The target is Aec69, a bacterial protein, and the sequence used here may represent a single domain of it.

Target sequence: MPSVSRLVKGLPVIAGLMLCHLSSAYADEQRYISIRNTDTVWVPGNVCVYQFRLDNGGSGEGFGPLTLSLRLKDKSGNTLAMGNMEVAPFGDSDAPRSQEAFLEHECVENVSAVEIMKATEERNGHQVRLPLSVFDPQYYQPLSVSVAGKKAS

Its binding site is a patch of strands, where valines, a tryptophan and a phenylalanine lie among acidic and polar residues, bordered by loops. The binder, a minibinder of 66 residues, meets this patch with its first helix, a loop and two strands.

Starting design: MRRYRRLVRRIIAEFRRLLPDRRGPIRPYREDEDGIAYFEAEGIILVFRRDGDFLRRLRKEDLEAQ

Modelled complex:
């Protein structure tokens, strides 16, 4: 649909579609990440590997390398462990729309949820805080994902 | 990618092929002393080399009947 916006100049009735395209090009780089846990593997040496998939939702805005600070929780919401997950770049025009990432941590019992506490993005060699509002946690398996300061309601 | 990531990807892929509705984690079944790793989910055991080669499928009940 990219060529639709180029035709809009001659068609005022289609201004609604042009306005939708203009709205998607807003100035404050509104970016989006859906994130879900996709699997968990306990490997020898008491290491648990949690696989995640991050997807920019087709927003057209990519991400440089991310570091997510994650809290592992039980069903009651108690903190069991904390760790950092590195995410390779994704969502650029030359990169896949989505990216897998792995959190590796010493295994602890009763992990049922992961909470995103903080995120940073490397931009121009500097770590810049990424607002947690960009994350849209999705449930898949077996761990729920949540964002710090955002509750179910 | 490091060799553990390759092994983990292979483990996940094989269990998804055999158990597409699986919801629980994949767990080690036996200690790996000879470069052979055994993983279990839902009564199915898959056996891998540490480098990621899938070797065979076993049922947990068959191994524990011995």
């Amino acid at each position: 649909m990219p060529s639709v916006s180029r035709l809009v100049k001659g068609l005022p009735v289609i201004a609604g579609l042009m306005l939708c395209h203009l709205s998607s090009a807003y100035a404050d780089e509104q970016r989006y990440i859906s994130i879900r846990n996709t699997d968990t593997v306990w490997v020898p040496g008491n290491v648990c590997v949690y696989q995640f998939r991050l997807d920019n939702g087709g927003s057209g805005e990519g991400f440089g390398p991310l570091t997510l600070s994650l809290r592992l929780k039980d069903k009651s919401g108690n903190t069991l462990a904390m760790g950092n997950m590195e995410v390779a770049p994704f969502g650029d025009s030359d990169a896949p729309r989505s990216q897998e990432a792995f959190l590796e941590h010493e295994c602890v019992e009763n992990v049922s949820a992961v909470e995103i506490m903080k995120a940073t993005e490397e931009r121009n060699g500097h770590q810049v805080r990424l607002p947690l509002s960009v994350f849209d946690p999705q449930y898949y398996q077996p761990l729920s994902v949540s964002v710090a300061g955002k509750k179910a309601s | 990618m490091r060799r553990y990531r390759r092994l983990v990807r292979r483990i996940i892929a094989e269990f998804r092929r055999l158990l597409p509705d699986r919801r629980g984690p994949i767990r080690p079944y036996r200690e790996d002393e000879d470069g052979i790793a055994y993983f279990e989910a839902e009564g199915i055991i898959l056996v891998f080399r540490r480098d990621g080669d899938f070797l065979r499928r076993l049922r947990k009940e068959d191994l524990e009947a011995q």

All structures and outcomes described here are a structural model's predictions, plausible but untested by experiment. Each trial mutates the working design, meaning the best binder so far, and is judged against it.

The first trial combines R to K at position 9 with F to W at position 39, and ranks worse. In the starting design, the helix residue R9 forms a salt bridge with target E100 and rests on target F102, while F39, in the second strand, covers the target's V41, V43 and P44. The variant cannot be placed reliably, so contacts do not reveal which mutation is responsible.

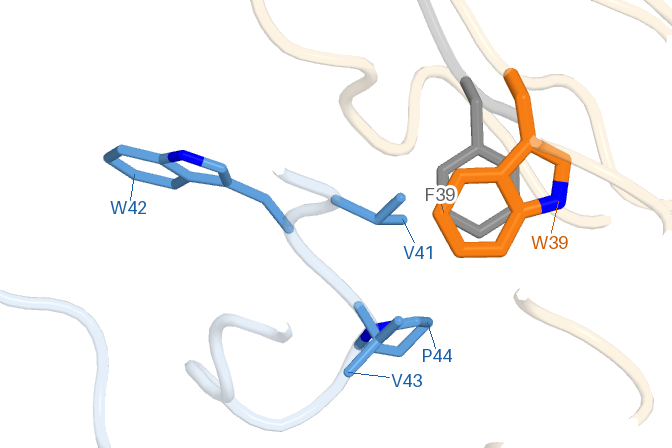
F to W at position 39 is shown with the old side chain in gray, the new in orange, and target V41, W42, V43 and P44 in blue. Dashes in these pictures mark polar contacts in a single prediction; only those that persist from model to model count as bonds in the text.

R to L at position 27 is predicted to be advantageous and enters the working design. Both side chains lie against target W42 from the binder's first strand. Leucine probably suits the indole ring because it offers a compact hydrocarbon surface, with less flexibility to lose than arginine.

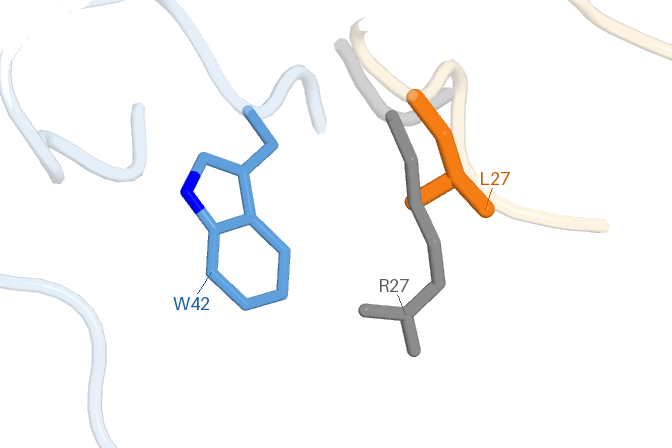
R to L at position 27 appears beside target W42.

With P to Q at position 25, the design ranks worse. This loop residue touches target T40 before and after, so the contacts offer no explanation. Proline's ring may help by holding the backbone in shape just ahead of the first strand.

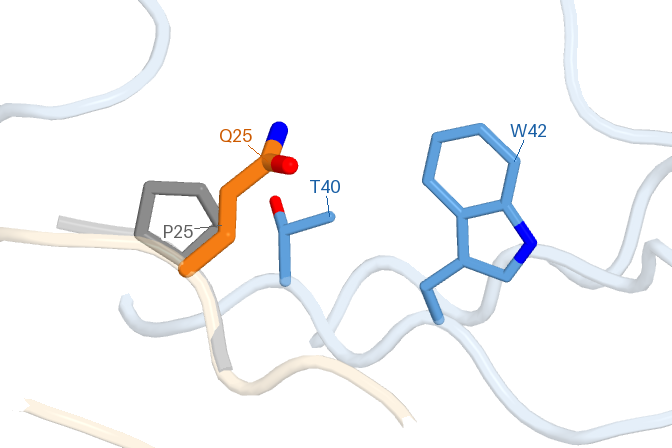
P to Q at position 25 is drawn with target T40 and W42.

D to N at position 34 is predicted to be tolerated, ranking about the same, and is not kept. Neither residue makes a lasting contact with the target from this loop, which may be why removing the charge matters little.

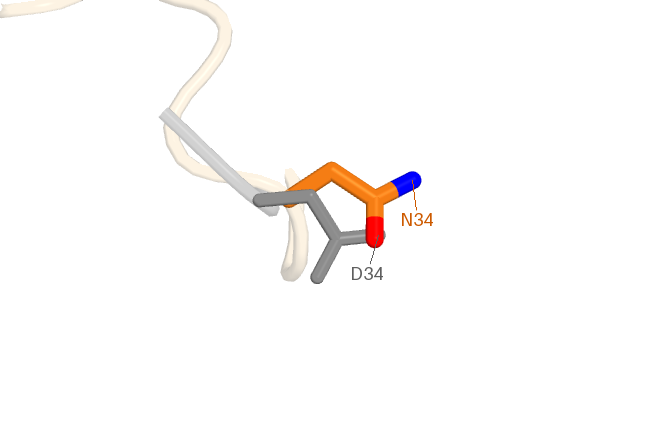
D to N at position 34 has no target residue near enough to draw.

Pairing I to L at position 11 with I to H at position 12 is predicted to be severely damaging. Both isoleucines reach from the helix to target V41, and I12 also meets target D39 and Q51. The variant has no dependable placement. A polar ring may fit poorly against valine, but the two mutations cannot be separated here.

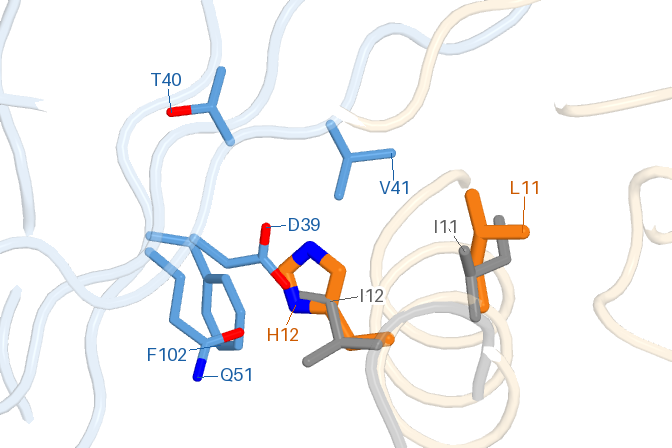
I to L at position 11 and I to H at position 12 appear with target D39, V41 and Q51.

R to V at position 23 leaves the ranking essentially unchanged, and the working design keeps arginine. That loop residue only grazes target Q141 and P142, whereas valine settles against Q141. The positive charge seems dispensable.

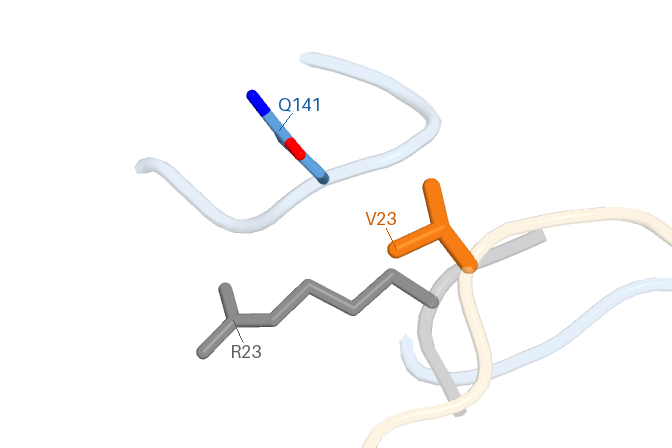
R to V at position 23 is shown beside target Q141.

I to Y at position 12 ranks far worse. Isoleucine fits among target D39, V41 and Q51, but with tyrosine the model finds no convincing arrangement of the complex. The likely inference is that this space accommodates a branched aliphatic group much better than a long, rigid ring.

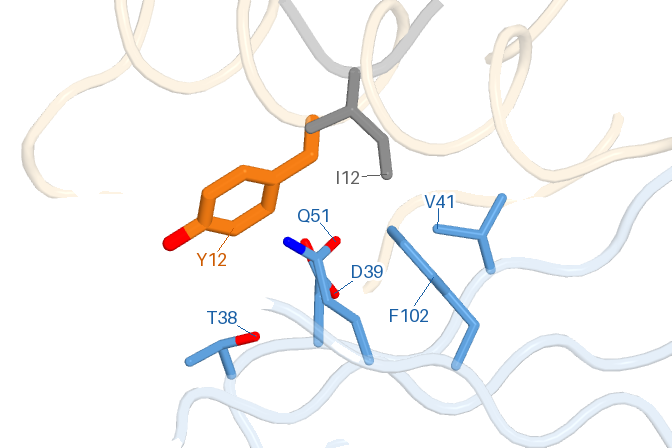
I to Y at position 12 is drawn among target T38, D39, V41, Q51 and F102.

The next trial makes I to H at position 12 and R to H at position 16, and is predicted to be damaging. H12 hydrogen-bonds to target D39 but gives up target V41. R16 forms a salt bridge with target D39 and hydrogen bonds to target Q51 and the T38 backbone; the shorter, mostly neutral histidine keeps none of these. Either loss could matter, and a new contact between binder Y4 and target V47 apparently does not compensate.

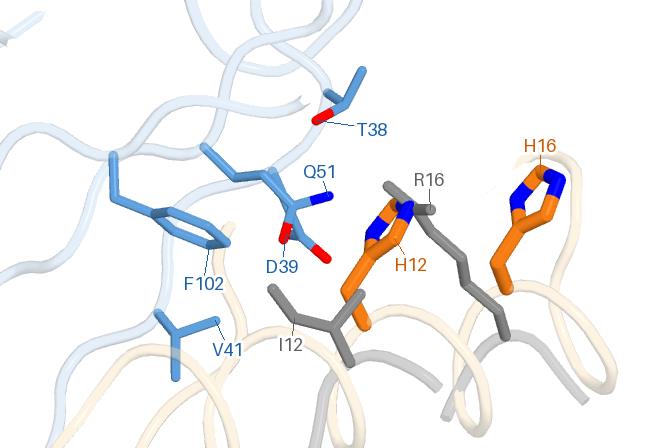
I to H at position 12 and R to H at position 16 appear with target T38, D39, V41 and Q51.

Together, I to Y at position 12 and P to I at position 28 rank far worse. The working design sets I12 against target D39, V41 and Q51, and P28 against target W42; the variant's contacts are uncertain. Since the tyrosine is very costly alone, little can be learned about isoleucine at position 28.

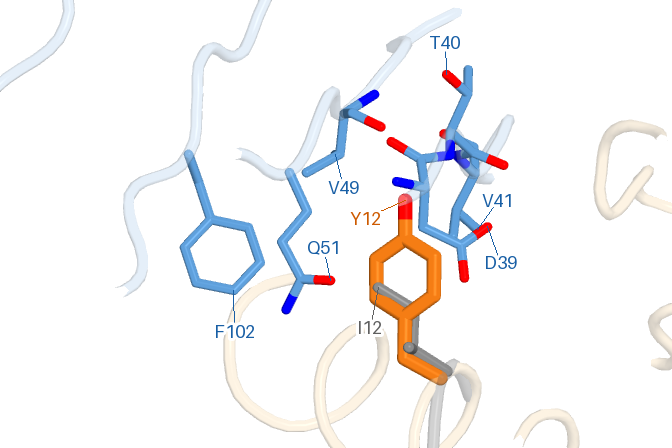
I to Y at position 12, overlaid on the earlier design's pose, is shown with target D39, V41, V49 and Q51.

I to V at position 11 ranks better and is carried forward. The helix side chain loses one carbon and now only brushes target V41, on which isoleucine rests. Reduced contact does not itself explain the gain, although a smaller residue might let its neighbors settle more comfortably.

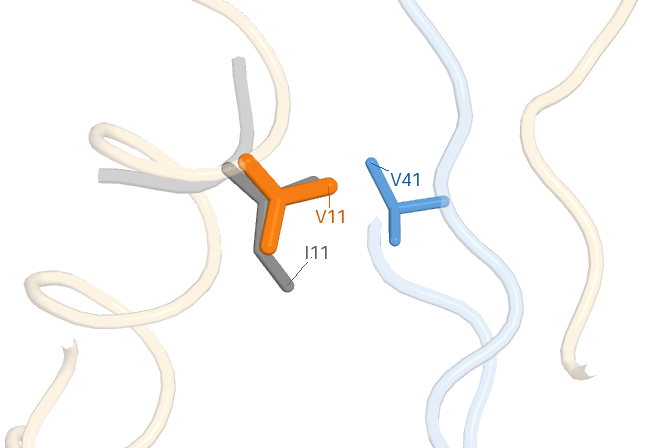
I to V at position 11 appears beside target V41.

V to L at position 8, made with P to F at position 28, is predicted to be strongly damaging. On the helix, V8 touches target V41, V49 and F102; leucine retains only V49 and adds V43. F28 exchanges packing against target W42 for a backbone hydrogen bond to it and lies on target V43 and P44, while binder F39 leaves P44. The added bulk may shift the interface, though neither mutation is tested alone.

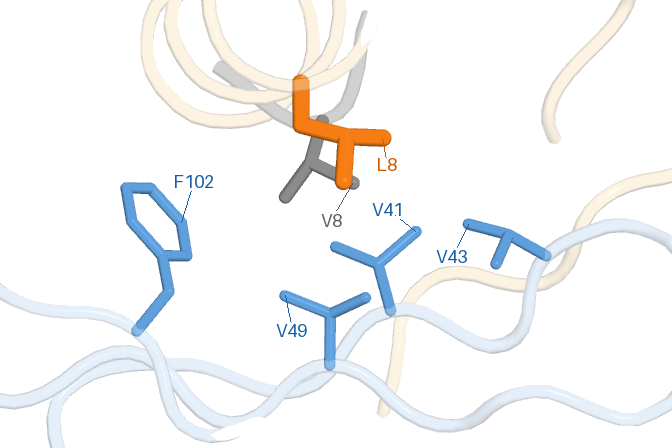
V to L at position 8 is drawn with target V41, V43, V49 and F102.

After R to G at position 23, the design ranks far worse. Arginine by now rests on target Q141, whereas glycine merely skims target P142; elsewhere, binder M1 gains target E104. Given the earlier tolerance of valine, the loop may need a side chain here, either to meet Q141 or to limit backbone freedom.

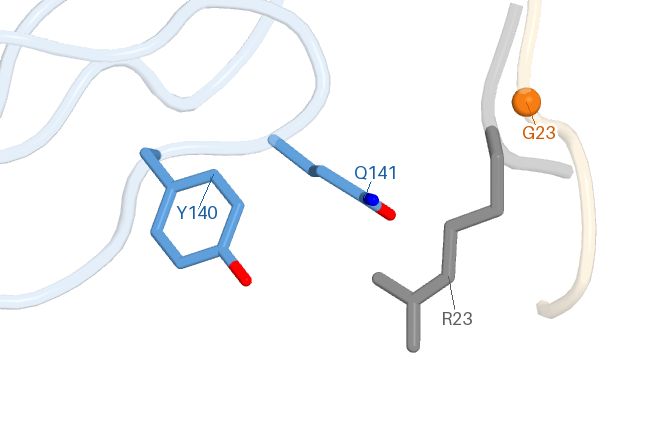
R to G at position 23 is shown near target Y140 and Q141.

P to L at position 28 and A to L at position 37 are jointly predicted to be advantageous, and both join the working design. L28 keeps proline's contacts with target W42 and P44 and adds V43. From the second strand, L37 presses on target P44, which alanine scarcely reaches. Binder R50 also gains P44 as binder F39 loses it. Fuller nonpolar coverage of this corner plausibly explains the pair's benefit.

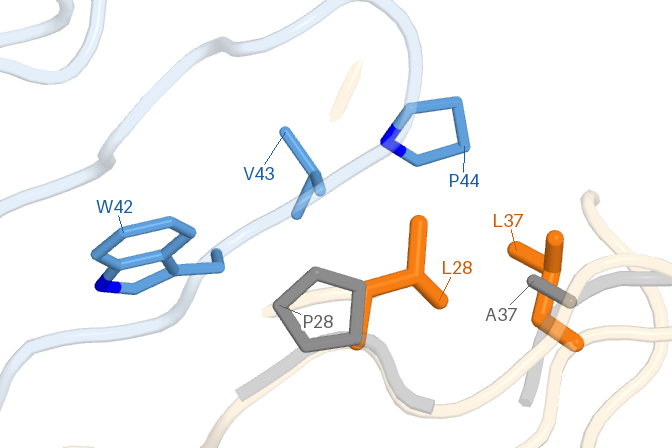
P to L at position 28 and A to L at position 37 appear with target W42, V43 and P44.

V to W at position 8 ranks worse. Tryptophan retains valine's partners, adds target V43 and V47, and hydrogen-bonds to target E104. The binder's first strand and adjoining loop gain contacts too, but L28 no longer packs against target W42 and P44, and Y4 leaves target V43. The large ring seems to win its contacts by disturbing the fit elsewhere.

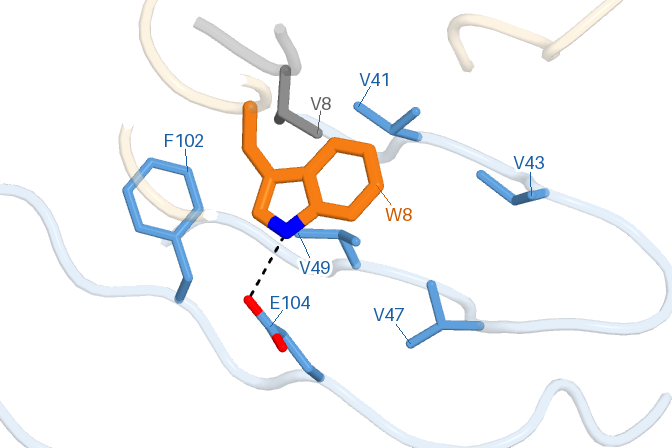
V to W at position 8 is drawn among target V41, V43, V47, V49, F102 and E104.

Combining R to L at position 23 with G to R at position 24 is predicted to be damaging. Leucine preserves the contact with target Q141, while R24 finds no stable partner where glycine lightly touches target D39 and P142. The loop may depend on a conformation that favors glycine, but this trial does not isolate that effect.

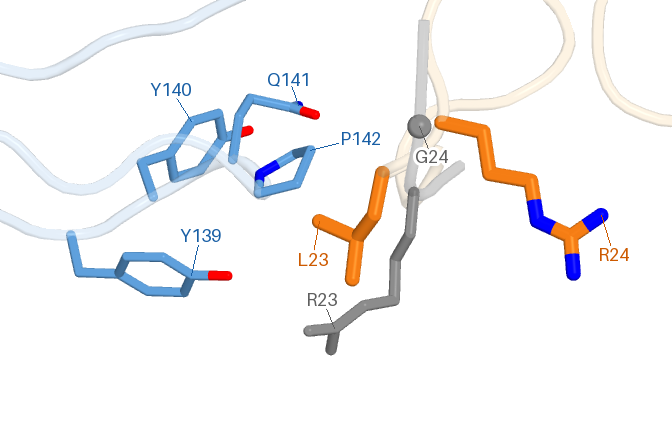
R to L at position 23 and G to R at position 24 appear near target Y139, Y140, Q141 and P142.

The mutation R to N at position 22 ranks worse. From the loop, arginine forms a salt bridge with target D39 and a backbone hydrogen bond to target Q141. Asparagine holds neither, and binder R16 also loses its hydrogen bonds to target T38 and Q51. The two arginines appear to work as one network around the aspartate.

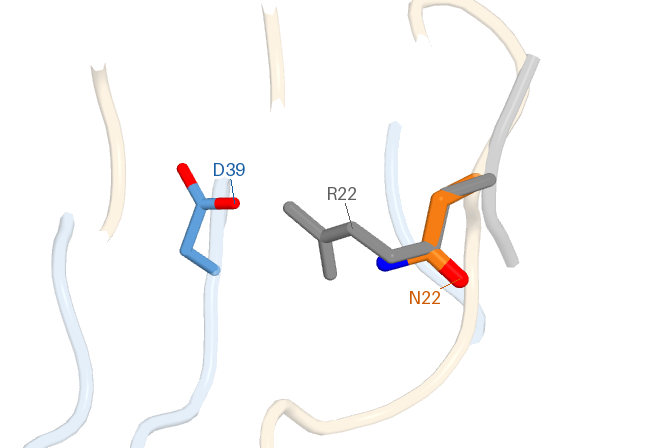
R to N at position 22 is shown beside target D39.

I to F at position 12 with L to F at position 37 is predicted to be severely damaging. F12 extends isoleucine's contacts to target T40, V49 and F102, and F37 stays on target P44. However, binder R16 loses its bond to target Q51, binder Y4 leaves target V43, and binder L28 trades packing against target W42 for a backbone hydrogen bond. Crowding at position 12 would agree with the earlier trials, although F37 may contribute.

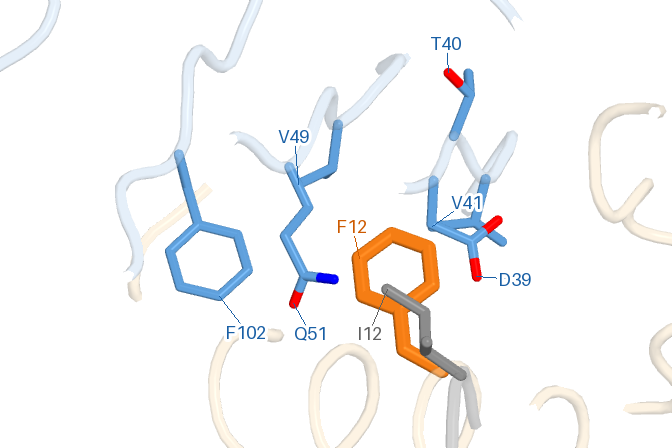
I to F at position 12 is drawn with target D39, T40, V41, V49, Q51 and F102.

The best design overall carries I to V at position 11, R to L at position 27, P to L at position 28 and A to L at position 37. It ranks far better than the start, and its interface is predicted with confidence.

Final design: MRRYRRLVRRVIAEFRRLLPDRRGPILLYREDEDGILYFEAEGIILVFRRDGDFLRRLRKEDLEAQ

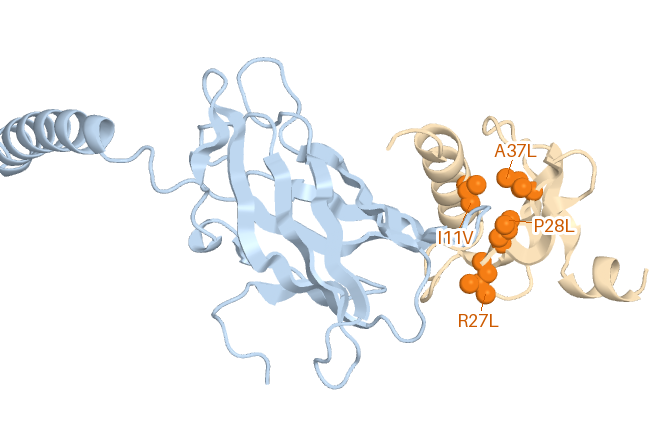
The final complex shows the target in pale blue and the binder in pale orange, with side chains that differ from the start as orange spheres.

For this target, the predictions favor a binder whose I26 pairs through its backbone with target T40 and W42, flanked by modest aliphatic side chains. On the helix, V8 and I12 cover the region around target V41, and valine is preferred to isoleucine at position 11. Leucines at binder positions 27, 28 and 37 cover target W42, V43 and P44, the last two supported only as a pair. Arginines supply the polar contacts, with R16 and R22 at target D39 and R9 at target E100.

The predictions also favor keeping the binder's P25, a side chain at position 23, and possibly G24. They argue against aromatic rings at position 12, extra bulk at position 8, and short replacements for the arginines around target D39. At this site, a side chain that touches more of the target can still rank worse when its neighbors lose their fit.